Target, an ABM domain-containing protein from Bacteria: MEERITIACYKPKSGKAEALRQLMKTHLPTLKEQKLVTERASIMMEAKDGTILEVFEWKSQAAIDQAHSNPAVLKMWEKFGEVCEYIPIGKVEEAADLFSGFTPFI
Starting binder, a 92-residue helical minibinder: QSAAEEEALQRIINVVQGFAQTGSVESGAAYLFDEAREQGLDIEYVIDRFREEAQKFLDKGNEDLAYIFSQMAIEFAKNNREYRRRVLRRNQ

Computed backbone of the complex, before any changes:
């Protein structure tokens, strides 16, 4: 099985930036609890416009597919949908820079 | 639709955005279709709502989410046709 690295971009909805920041702390732990991701630590960062970027590693394509019917993951994604919009990395302003720079998100 | 049913539909809408992480919706659509049926939602209304969401994201320039919601509408229609076919066969 081949691991899959994802770059996910979470643009906070108006007034929801702090709620998003709190939810981000739970994302990888939830996926780990469900045994869907590898032991690789995620990297999180913040763009100038408040978009949060997360680089993390799924165990496999099968794990990604299984996430779509995992009740714990779907409940978590429901909460993310209340507070952010997923956007492609190409819409993040810094992604156009020769050397993209971001503020670390801890 | 009742207020409770609209709230359930909104929760489904919020979940669907997460499917953009893979670009594939088939298994998630089957799961959410069963959930929608269990909650008593009108499937044709849900399909129309997915099309509305797709248009909203397209208007905002989020083509990836627009595509995901368009695919959800297609997958719900497929699941609904399969469900209706099974019901008709069982009643024969």
């Amino acid at each position: 099985m081949e691991e899959r690295i994802t770059i996910a971009c979470y643009k906070p909805k108006s007034g929801k930036a702090e709620a998003l920041r709190q939810l981000m702390k739970t994302h990888l732990p939830t996926l780990k609890e469900q045994k869907l991701v590898t032991e690789r630590a995620s990297i999180m960062m913040e763009a100038k416009d408040g978009t949060i970027l997360e680089v993390f590693e799924w165990k496999s394509q099968a794990a990604i597919d299984q996430a779509h019917s995992n009740p714990a993951v779907l409940k978590m994604w429901e909460k993310f949908g209340e507070v952010c919009e997923y956007i492609p990395i190409g819409k993040v302003e810094e992604a156009a820079d020769l050397f993209s720079g971001f503020t670390p998100f801890i | 639709q009742s207020a409770a049913e609209e709230e359930a539909l909104q929760r489904i809408i919020n979940v669907v955005q997460g499917f953009a992480q893979t670009g594939s919706v088939e298994s998630g659509a089957a799961y959410l279709f069963d959930e929608a049926r269990e909650q008593g939602l009108d499937i044709e209304y849900v399909i129309d709502r997915f099309r509305e969401e797709a248009q909203k994201f397209l208007d905002k320039g989020n083509e990836d989410l627009a595509y995901i919601f368009s695919q959800m509408a297609i997958e719900f229609a497929k699941n609904n046709r399969e469900y209706r076919r099974r019901v008709l066969r069982r009643n024969q």

The site on the target is built from several pieces. One face is helical: I64, D65, H68 and S69, then L74, W77, E78, G81 and E82. Beside it run the strand residues C84, E85 and Y86, leading into a loop with I87 and P88. The surface is mixed, with greasy and aromatic patches next to acidic side chains.

In the starting design, binder helix 1 lay along the target's helical face and reached Y86. Helix 2 contributed Y31 against S69 and L74. Helix 3, the following loop and helix 4 gathered around E85.

Everything here is computed: the complexes are predicted structures, and each candidate was judged from those models and how well their interfaces scored, never from a binding measurement. Each candidate was compared with the current lead, which at first was the starting design.

## Candidate 1: V15I

V15 sat in binder helix 1, where it packed against L74 and E78 of the target. The swap added one carbon to an already greasy side chain. Our model suggested that V15I did not affect recognition of the target, so the current lead stayed as it was.

I15 kept both contacts. Elsewhere, binder Q21 gained a hydrogen bond to Y86 and T22 reached W58 and W77, while R11 lost its salt bridge with E78. The likely reason for the flat result is that isoleucine did the same job as valine here.

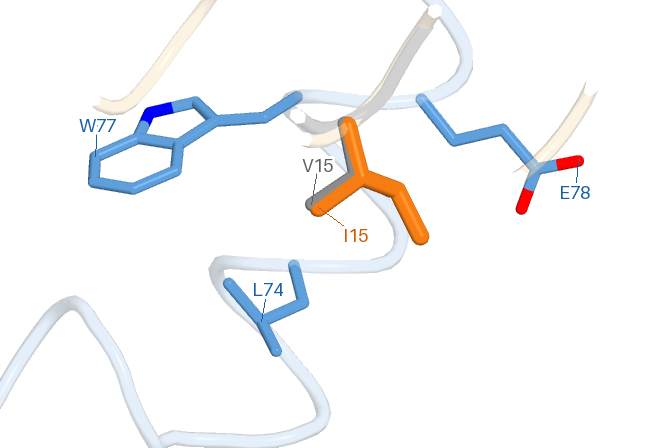
Close-up of V15I, with the old side chain in gray, the new one in orange and target residues L74, W77 and E78 in blue. Each close-up shows one of several predicted models, with close polar atoms joined by dashes; some don't hold up in repeat predictions, and the text doesn't count them.

## Candidate 2: K60E

K60, in binder helix 3, formed a salt bridge with the target's E85. The swap put a negative charge in place of a positive one. If K60E was made, the binder was predicted to bind the target worse, and the current lead was kept.

The model could not place E60 with confidence, and the salt bridge was gone. The probable cause is charge: a glutamate facing E85 sets two negative side chains near each other, where lysine had offered attraction.

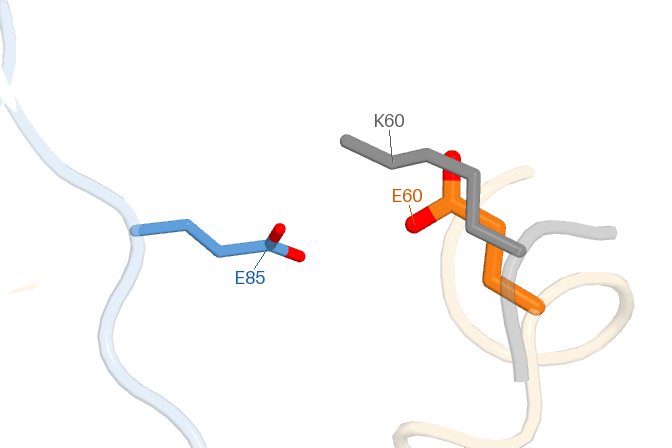
Close-up of K60E beside target residue E85.

## Candidate 3: G18Y

G18 lay in binder helix 1, with only marginal contact to W77 and Y86 of the target. The swap replaced the smallest residue with a large aromatic one. Here G18Y lowered predicted binding, and the current lead did not change.

No reliable position emerged for the Y18 side chain. Tyrosine can suit an aromatic surface, but it needs room. The likely problem is bulk, at a spot where glycine had let the helix sit near the target.

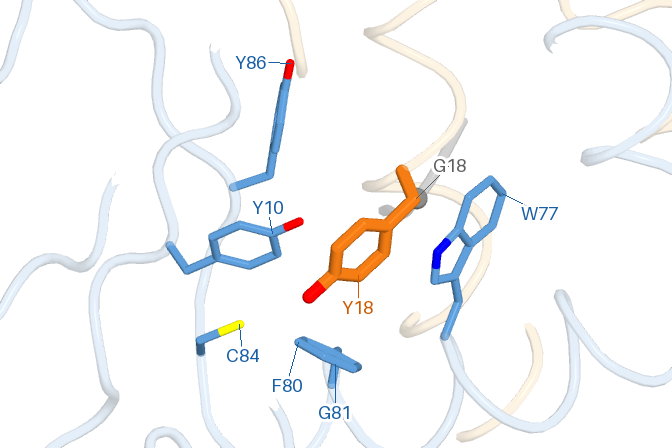
Close-up of G18Y with target residues Y10, W77, F80, G81, C84 and Y86.

## Candidate 4: D64I

D64, in binder helix 4, came only loosely near the target's P88. The swap exchanged a charged side chain for a greasy, branched one. D64I — predicted call: no difference. The current lead carried on unchanged.

I64 did pack against P88, and binder Q21 gained packing and a hydrogen bond to Y86. R11 lost its salt bridge with E78. A greasy side chain is a sensible partner for proline, but in this case the added contacts did not lift the prediction, and the contacts alone don't say why.

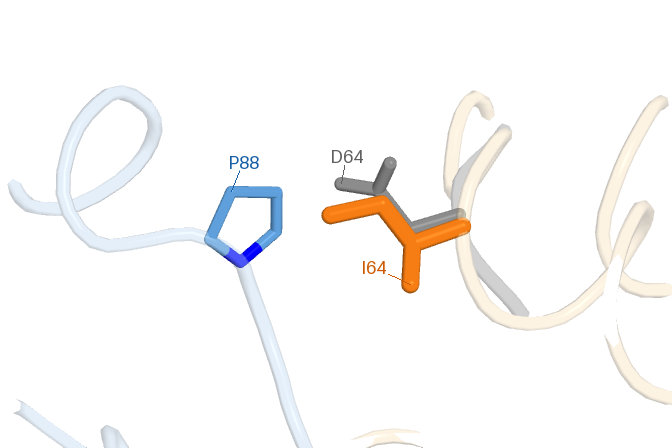
Close-up of D64I next to target residue P88.

## Candidate 5: N14M

N14, in binder helix 1, packed on E78, G81 and E82 of the target. The swap traded a short polar side chain for a longer, flexible, greasy one. Our model suggested that N14M hindered recognition of the target, so the current lead was retained.

M14 had no dependable modelled position. Methionine offers nothing polar to the two glutamates nearby, which may have counted against it, though this is a tentative reading.

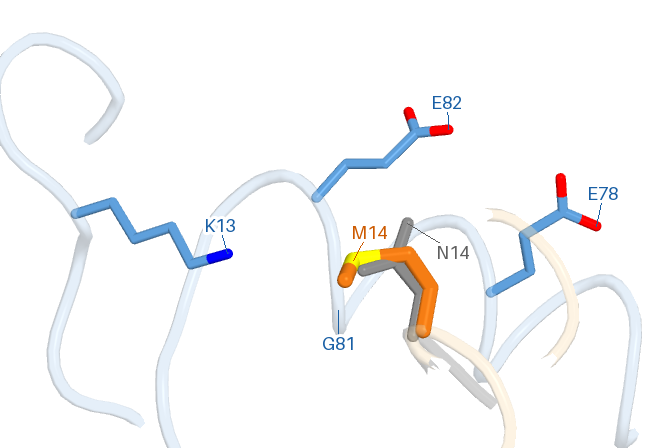
Close-up of N14M with target residues K13, E78, G81 and E82.

## Candidate 6: R11S

R11, near the start of the binder's interface in helix 1, packed on the target's E78 and formed a salt bridge with it. The swap removed the charge and most of the side chain's length. If R11S was made, the binder was predicted to bind the target equally well, and the current lead remained in place.

S11 formed a hydrogen bond to E78, and Q21 gained packing on Y86. The new hydrogen bond may have made up for the lost salt bridge, or that salt bridge may have mattered little to begin with.

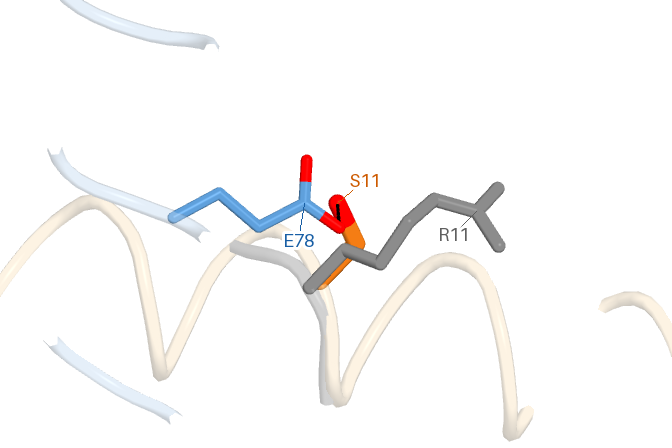
Close-up of R11S beside target residue E78.

## Candidate 7: N14Y

This candidate returned to N14, which still packed on E78, G81 and E82. The swap brought in a large aromatic side chain that keeps a polar hydroxyl. Here N14Y kept predicted binding steady, and the current lead was not replaced.

Y14 packed on the same three target residues. Size alone was therefore not a barrier at this position. Tyrosine's mix of aromatic surface and polar group probably suited the site about as well as asparagine, whereas M14 had found no settled place.

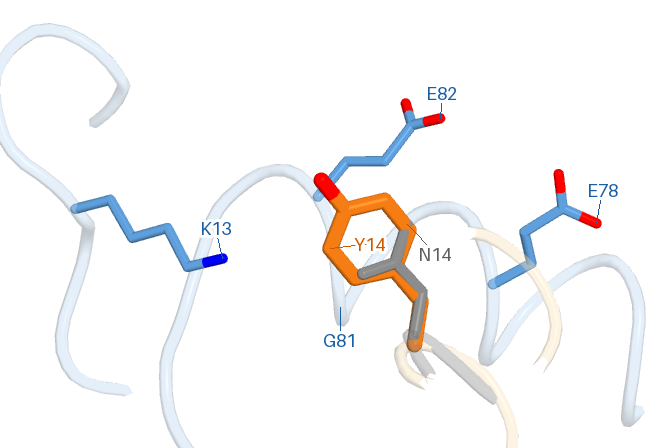
Close-up of N14Y with target residues K13, E78, G81 and E82.

## Candidate 8: R11E

R11 again, with its packing and salt bridge to the target's E78. This swap reversed the charge, setting glutamate against glutamate. R11E — predicted call: no difference. The current lead stood.

E11 still packed on E78, but the salt bridge could no longer form. On charge alone a penalty would be expected, and none appeared. With serine also neutral in effect, the simplest inference is that the charge at position 11 contributed little to the prediction.

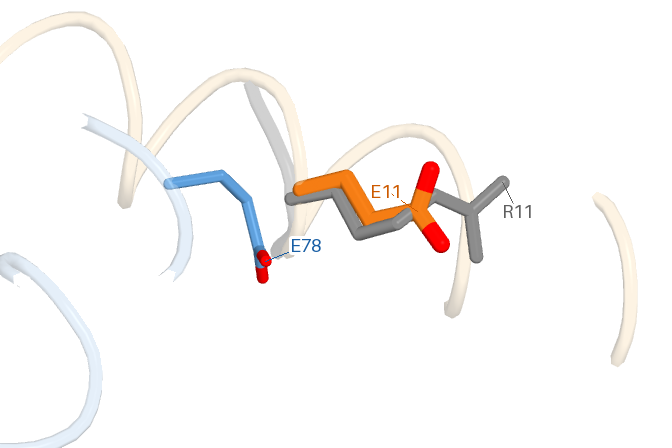
Close-up of R11E beside target residue E78.

## Candidate 9: Y31F

Y31, in binder helix 2, packed on S69 and L74 of the target. The swap removed only the hydroxyl and kept the aromatic ring. Our model suggested that Y31F did not affect recognition of the target, and the current lead was left alone.

F31 packed on the same two residues. Y31 had shown no hydrogen bond to the target, so losing the hydroxyl probably cost nothing; the ring appears to supply the contact.

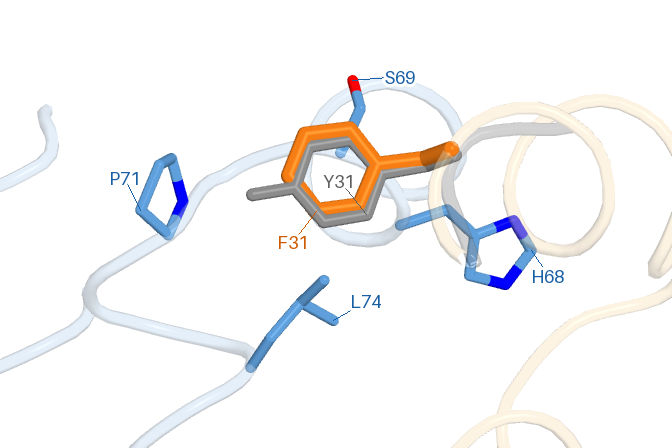
Close-up of Y31F with target residues H68, S69, P71 and L74.

## Candidate 10: F57L

F57, in binder helix 3, packed on the target's E85. The swap replaced an aromatic ring with a smaller greasy side chain. If F57L was made, the binder was predicted to bind the target equally well, so the current lead was still the starting design.

L57 kept its contact with E85. Q17 gained a hydrogen bond to the backbone of C84, and Q21 packed on Y86. Leucine seems to have covered enough of the same surface in this setting.

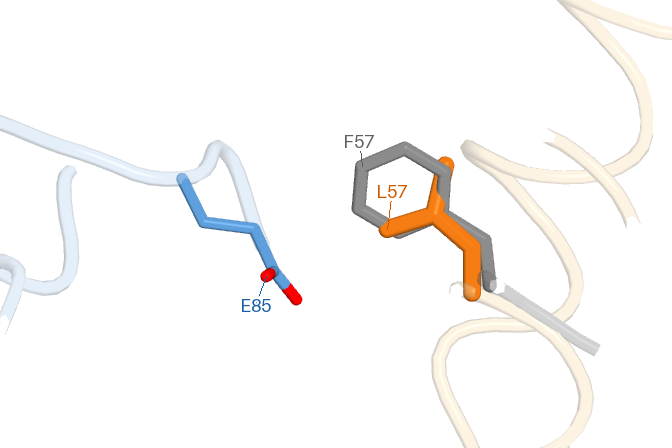
Close-up of F57L in the starting design, beside target residue E85.

## Candidate 11: G28K

G28, in binder helix 2, only grazed the target's H68. The swap placed a long, positively charged side chain there. Here G28K lowered predicted binding by a large margin, and the current lead was kept.

K28 could not be positioned with confidence. As at G18, the likely trouble is a large side chain where glycine had taken up almost no space. Charge may have added to it, but no other swap at this position separates the two.

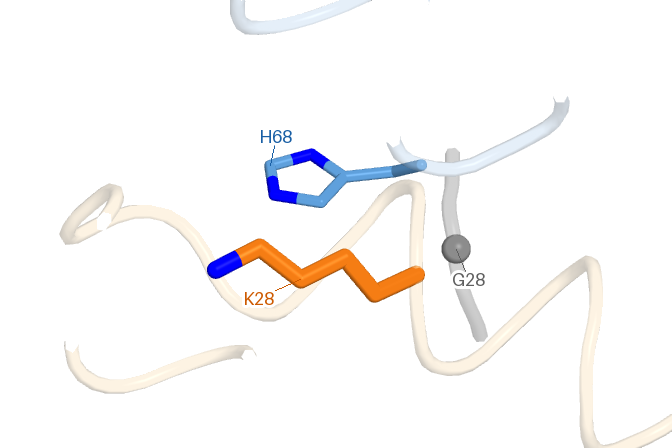
Close-up of G28K beside target residue H68.

## Candidate 12: D64L

Back to D64 in binder helix 4, still only loosely near P88. This swap brought in leucine, a greasy side chain the same size as isoleucine but branched differently. D64L — predicted call: better. It became the current lead.

L64 packed on P88. A20 and Q21 of the binder gained packing on Y86, and Q21 also formed a hydrogen bond to it, while R11's salt bridge with E78 disappeared. Greasy packing on proline is a reasonable part of the explanation, but I64 made that contact too without a gain. The difference may lie in side-chain shape, which the contacts don't settle.

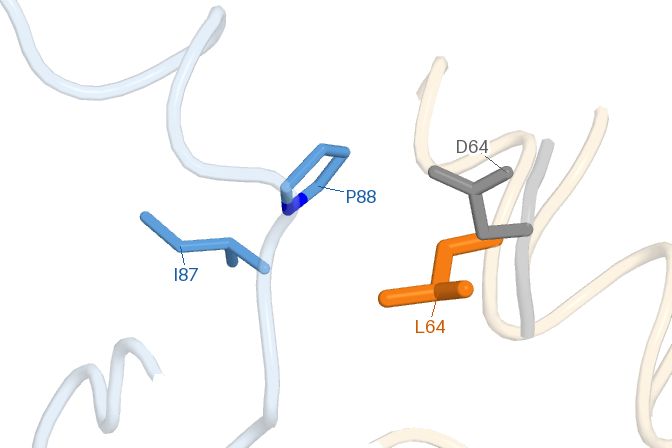
Close-up of D64L with target residues I87 and P88.

## Candidate 13: F57L

The F57 swap was tried again, now alongside L64. F57 still packed on the target's E85. Our model suggested that F57L hindered recognition of the target in this setting, so the current lead kept its phenylalanine.

L57 again touched E85, and R11 regained its salt bridge with E78. However, A20 lost its packing on Y86, L65 lost its packing on E85, and S27 lost a hydrogen bond to the backbone of D65. Those losses probably outweighed the gains. The same swap had been neutral before L64 was present, so its effect depended on its surroundings.

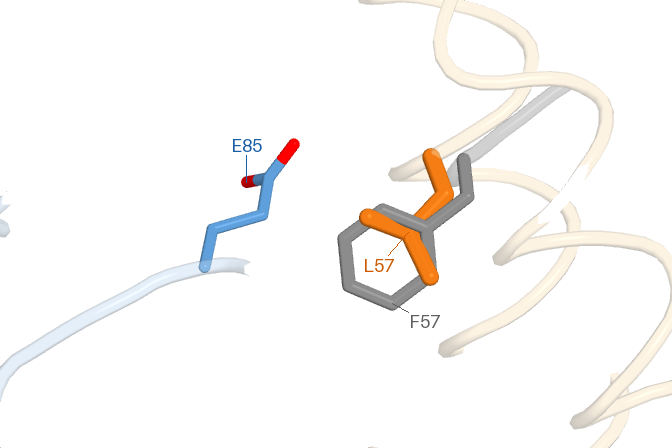
Close-up of F57L in the design carrying L64, beside target residue E85.

## Candidate 14: V15I

V15I also came back on the new background, with V15 still packed on L74 and E78 of the target. If V15I was made, the binder was now predicted to bind the target better, and the current lead took on I15 alongside L64.

The listed contacts did not change: I15 packed on the same two residues. Slightly more greasy surface against L74 is a plausible source of the gain, but it had not helped in the starting design, so the benefit seems to depend on context.

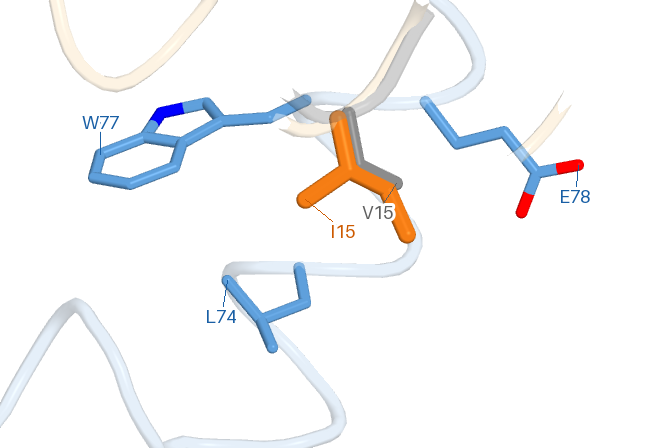
Close-up of V15I in the design carrying L64, with target residues L74, W77 and E78.

## Candidate 15: F33L

F33, in binder helix 2, had no steady contact with the target. The swap replaced its ring with a smaller greasy side chain. Here F33L raised predicted binding, and the current lead now carried L64, I15 and L33.

L33 did not touch the target either. The visible change was at S27, in the same helix: its hydrogen bond moved from the backbone of D65 to the D65 side chain, and it also packed on D65 and H68. The effect was probably indirect, though the contacts don't show how position 33 caused it.

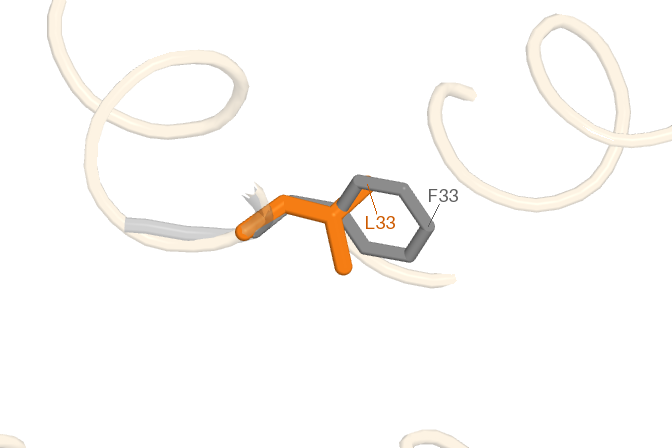
Close-up of F33L, a position with no target residue close enough to be drawn.

## Candidate 16: K60N

K60 in binder helix 3 still held its salt bridge with the target's E85. This swap kept a polar side chain but made it shorter and uncharged. K60N — predicted call: far worse. The current lead was unchanged.

N60 made no steady contact with the target, and L64 and L65 both lost their packing on Y86. With K60E also unfavorable, the consistent reading is that a positive charge is wanted opposite E85.

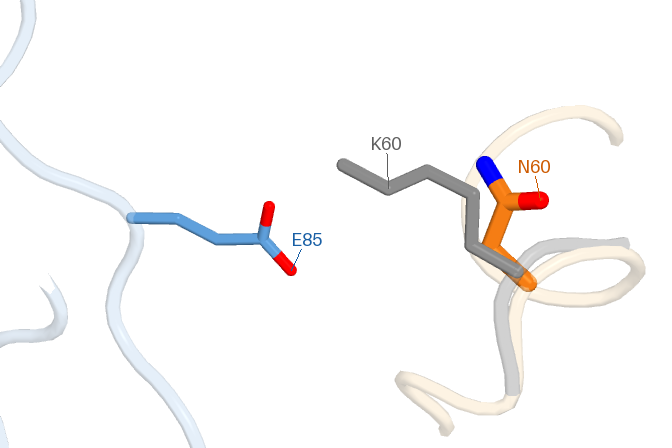
Close-up of K60N beside target residue E85.

## Candidate 17: S27I

S27, in binder helix 2, formed a hydrogen bond to the target's D65 and packed on D65 and H68. The swap put a bulkier, greasy side chain in its place. Our model suggested that S27I strongly hindered recognition of the target, so the current lead kept its serine.

I27 still packed on D65 and H68, but the hydrogen bond was gone, as was L64's packing on Y86. The likely reason is that isoleucine cannot form a side-chain hydrogen bond to the acidic D65.

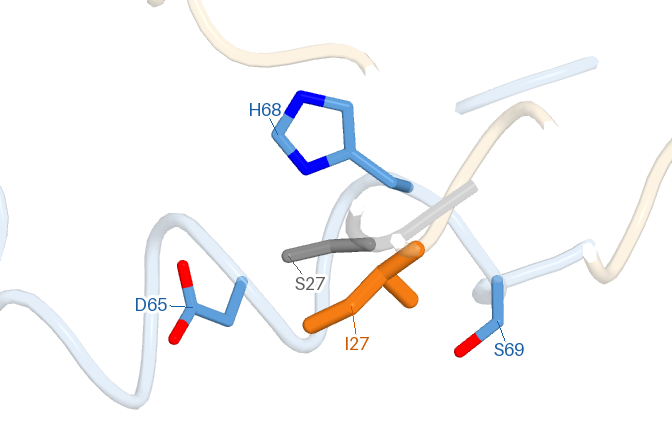
Close-up of S27I with target residues D65, H68 and S69.

## Where the design ended up

The final design is the starting binder with V15I, F33L and D64L. It was predicted to bind far better than the start, with a confidently modelled interface.

Final binder: QSAAEEEALQRIINIVQGFAQTGSVESGAAYLLDEAREQGLDIEYVIDRFREEAQKFLDKGNELLAYIFSQMAIEFAKNNREYRRRVLRRNQ

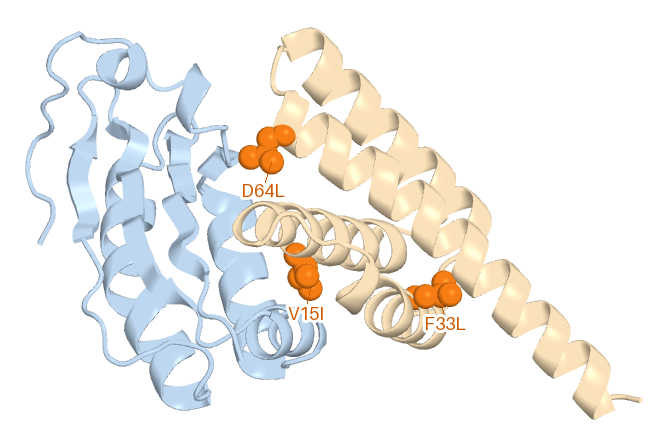
The whole final complex, with the target in pale blue, the binder in pale orange and the side chains that differ from the start as orange spheres.

## What this target wants from a binder

The predictions favor a positive charge facing E85. Lysine at binder position 60 filled that role, and both glutamate and asparagine were unfavorable. In the final model N62 adds hydrogen bonds to E85 and to the backbone of Y86, though it was never varied.

Near Y86, I87 and P88, they favor a greasy side chain at position 64, and leucine over isoleucine. Phenylalanine at 57 is the safer choice beside it, since leucine there was neutral at first but unfavorable once L64 was in place.

Along the target's helical face, position 15 wants a greasy side chain against L74, with isoleucine at least as good as valine. Position 31 wants an aromatic ring, with or without the hydroxyl. At 27, a small side chain that can hydrogen-bond to D65 looks valuable. Position 14 accepted asparagine or tyrosine but not methionine, and position 11 tolerated arginine, serine or glutamate, so the E78 salt bridge is not worth much design effort.

F19, Q21 and T22 also make many of the final contacts, around H68, W77 and Y86. They were not tested, so their importance is only suggested.

The main things to avoid are large side chains at glycines 18 and 28, and the loss of positive charge at 60. Two broader cautions follow as well. A swap away from the interface can matter, as F33L did, and a swap that is neutral in one background, like V15I or F57L, deserves another look after the lead changes.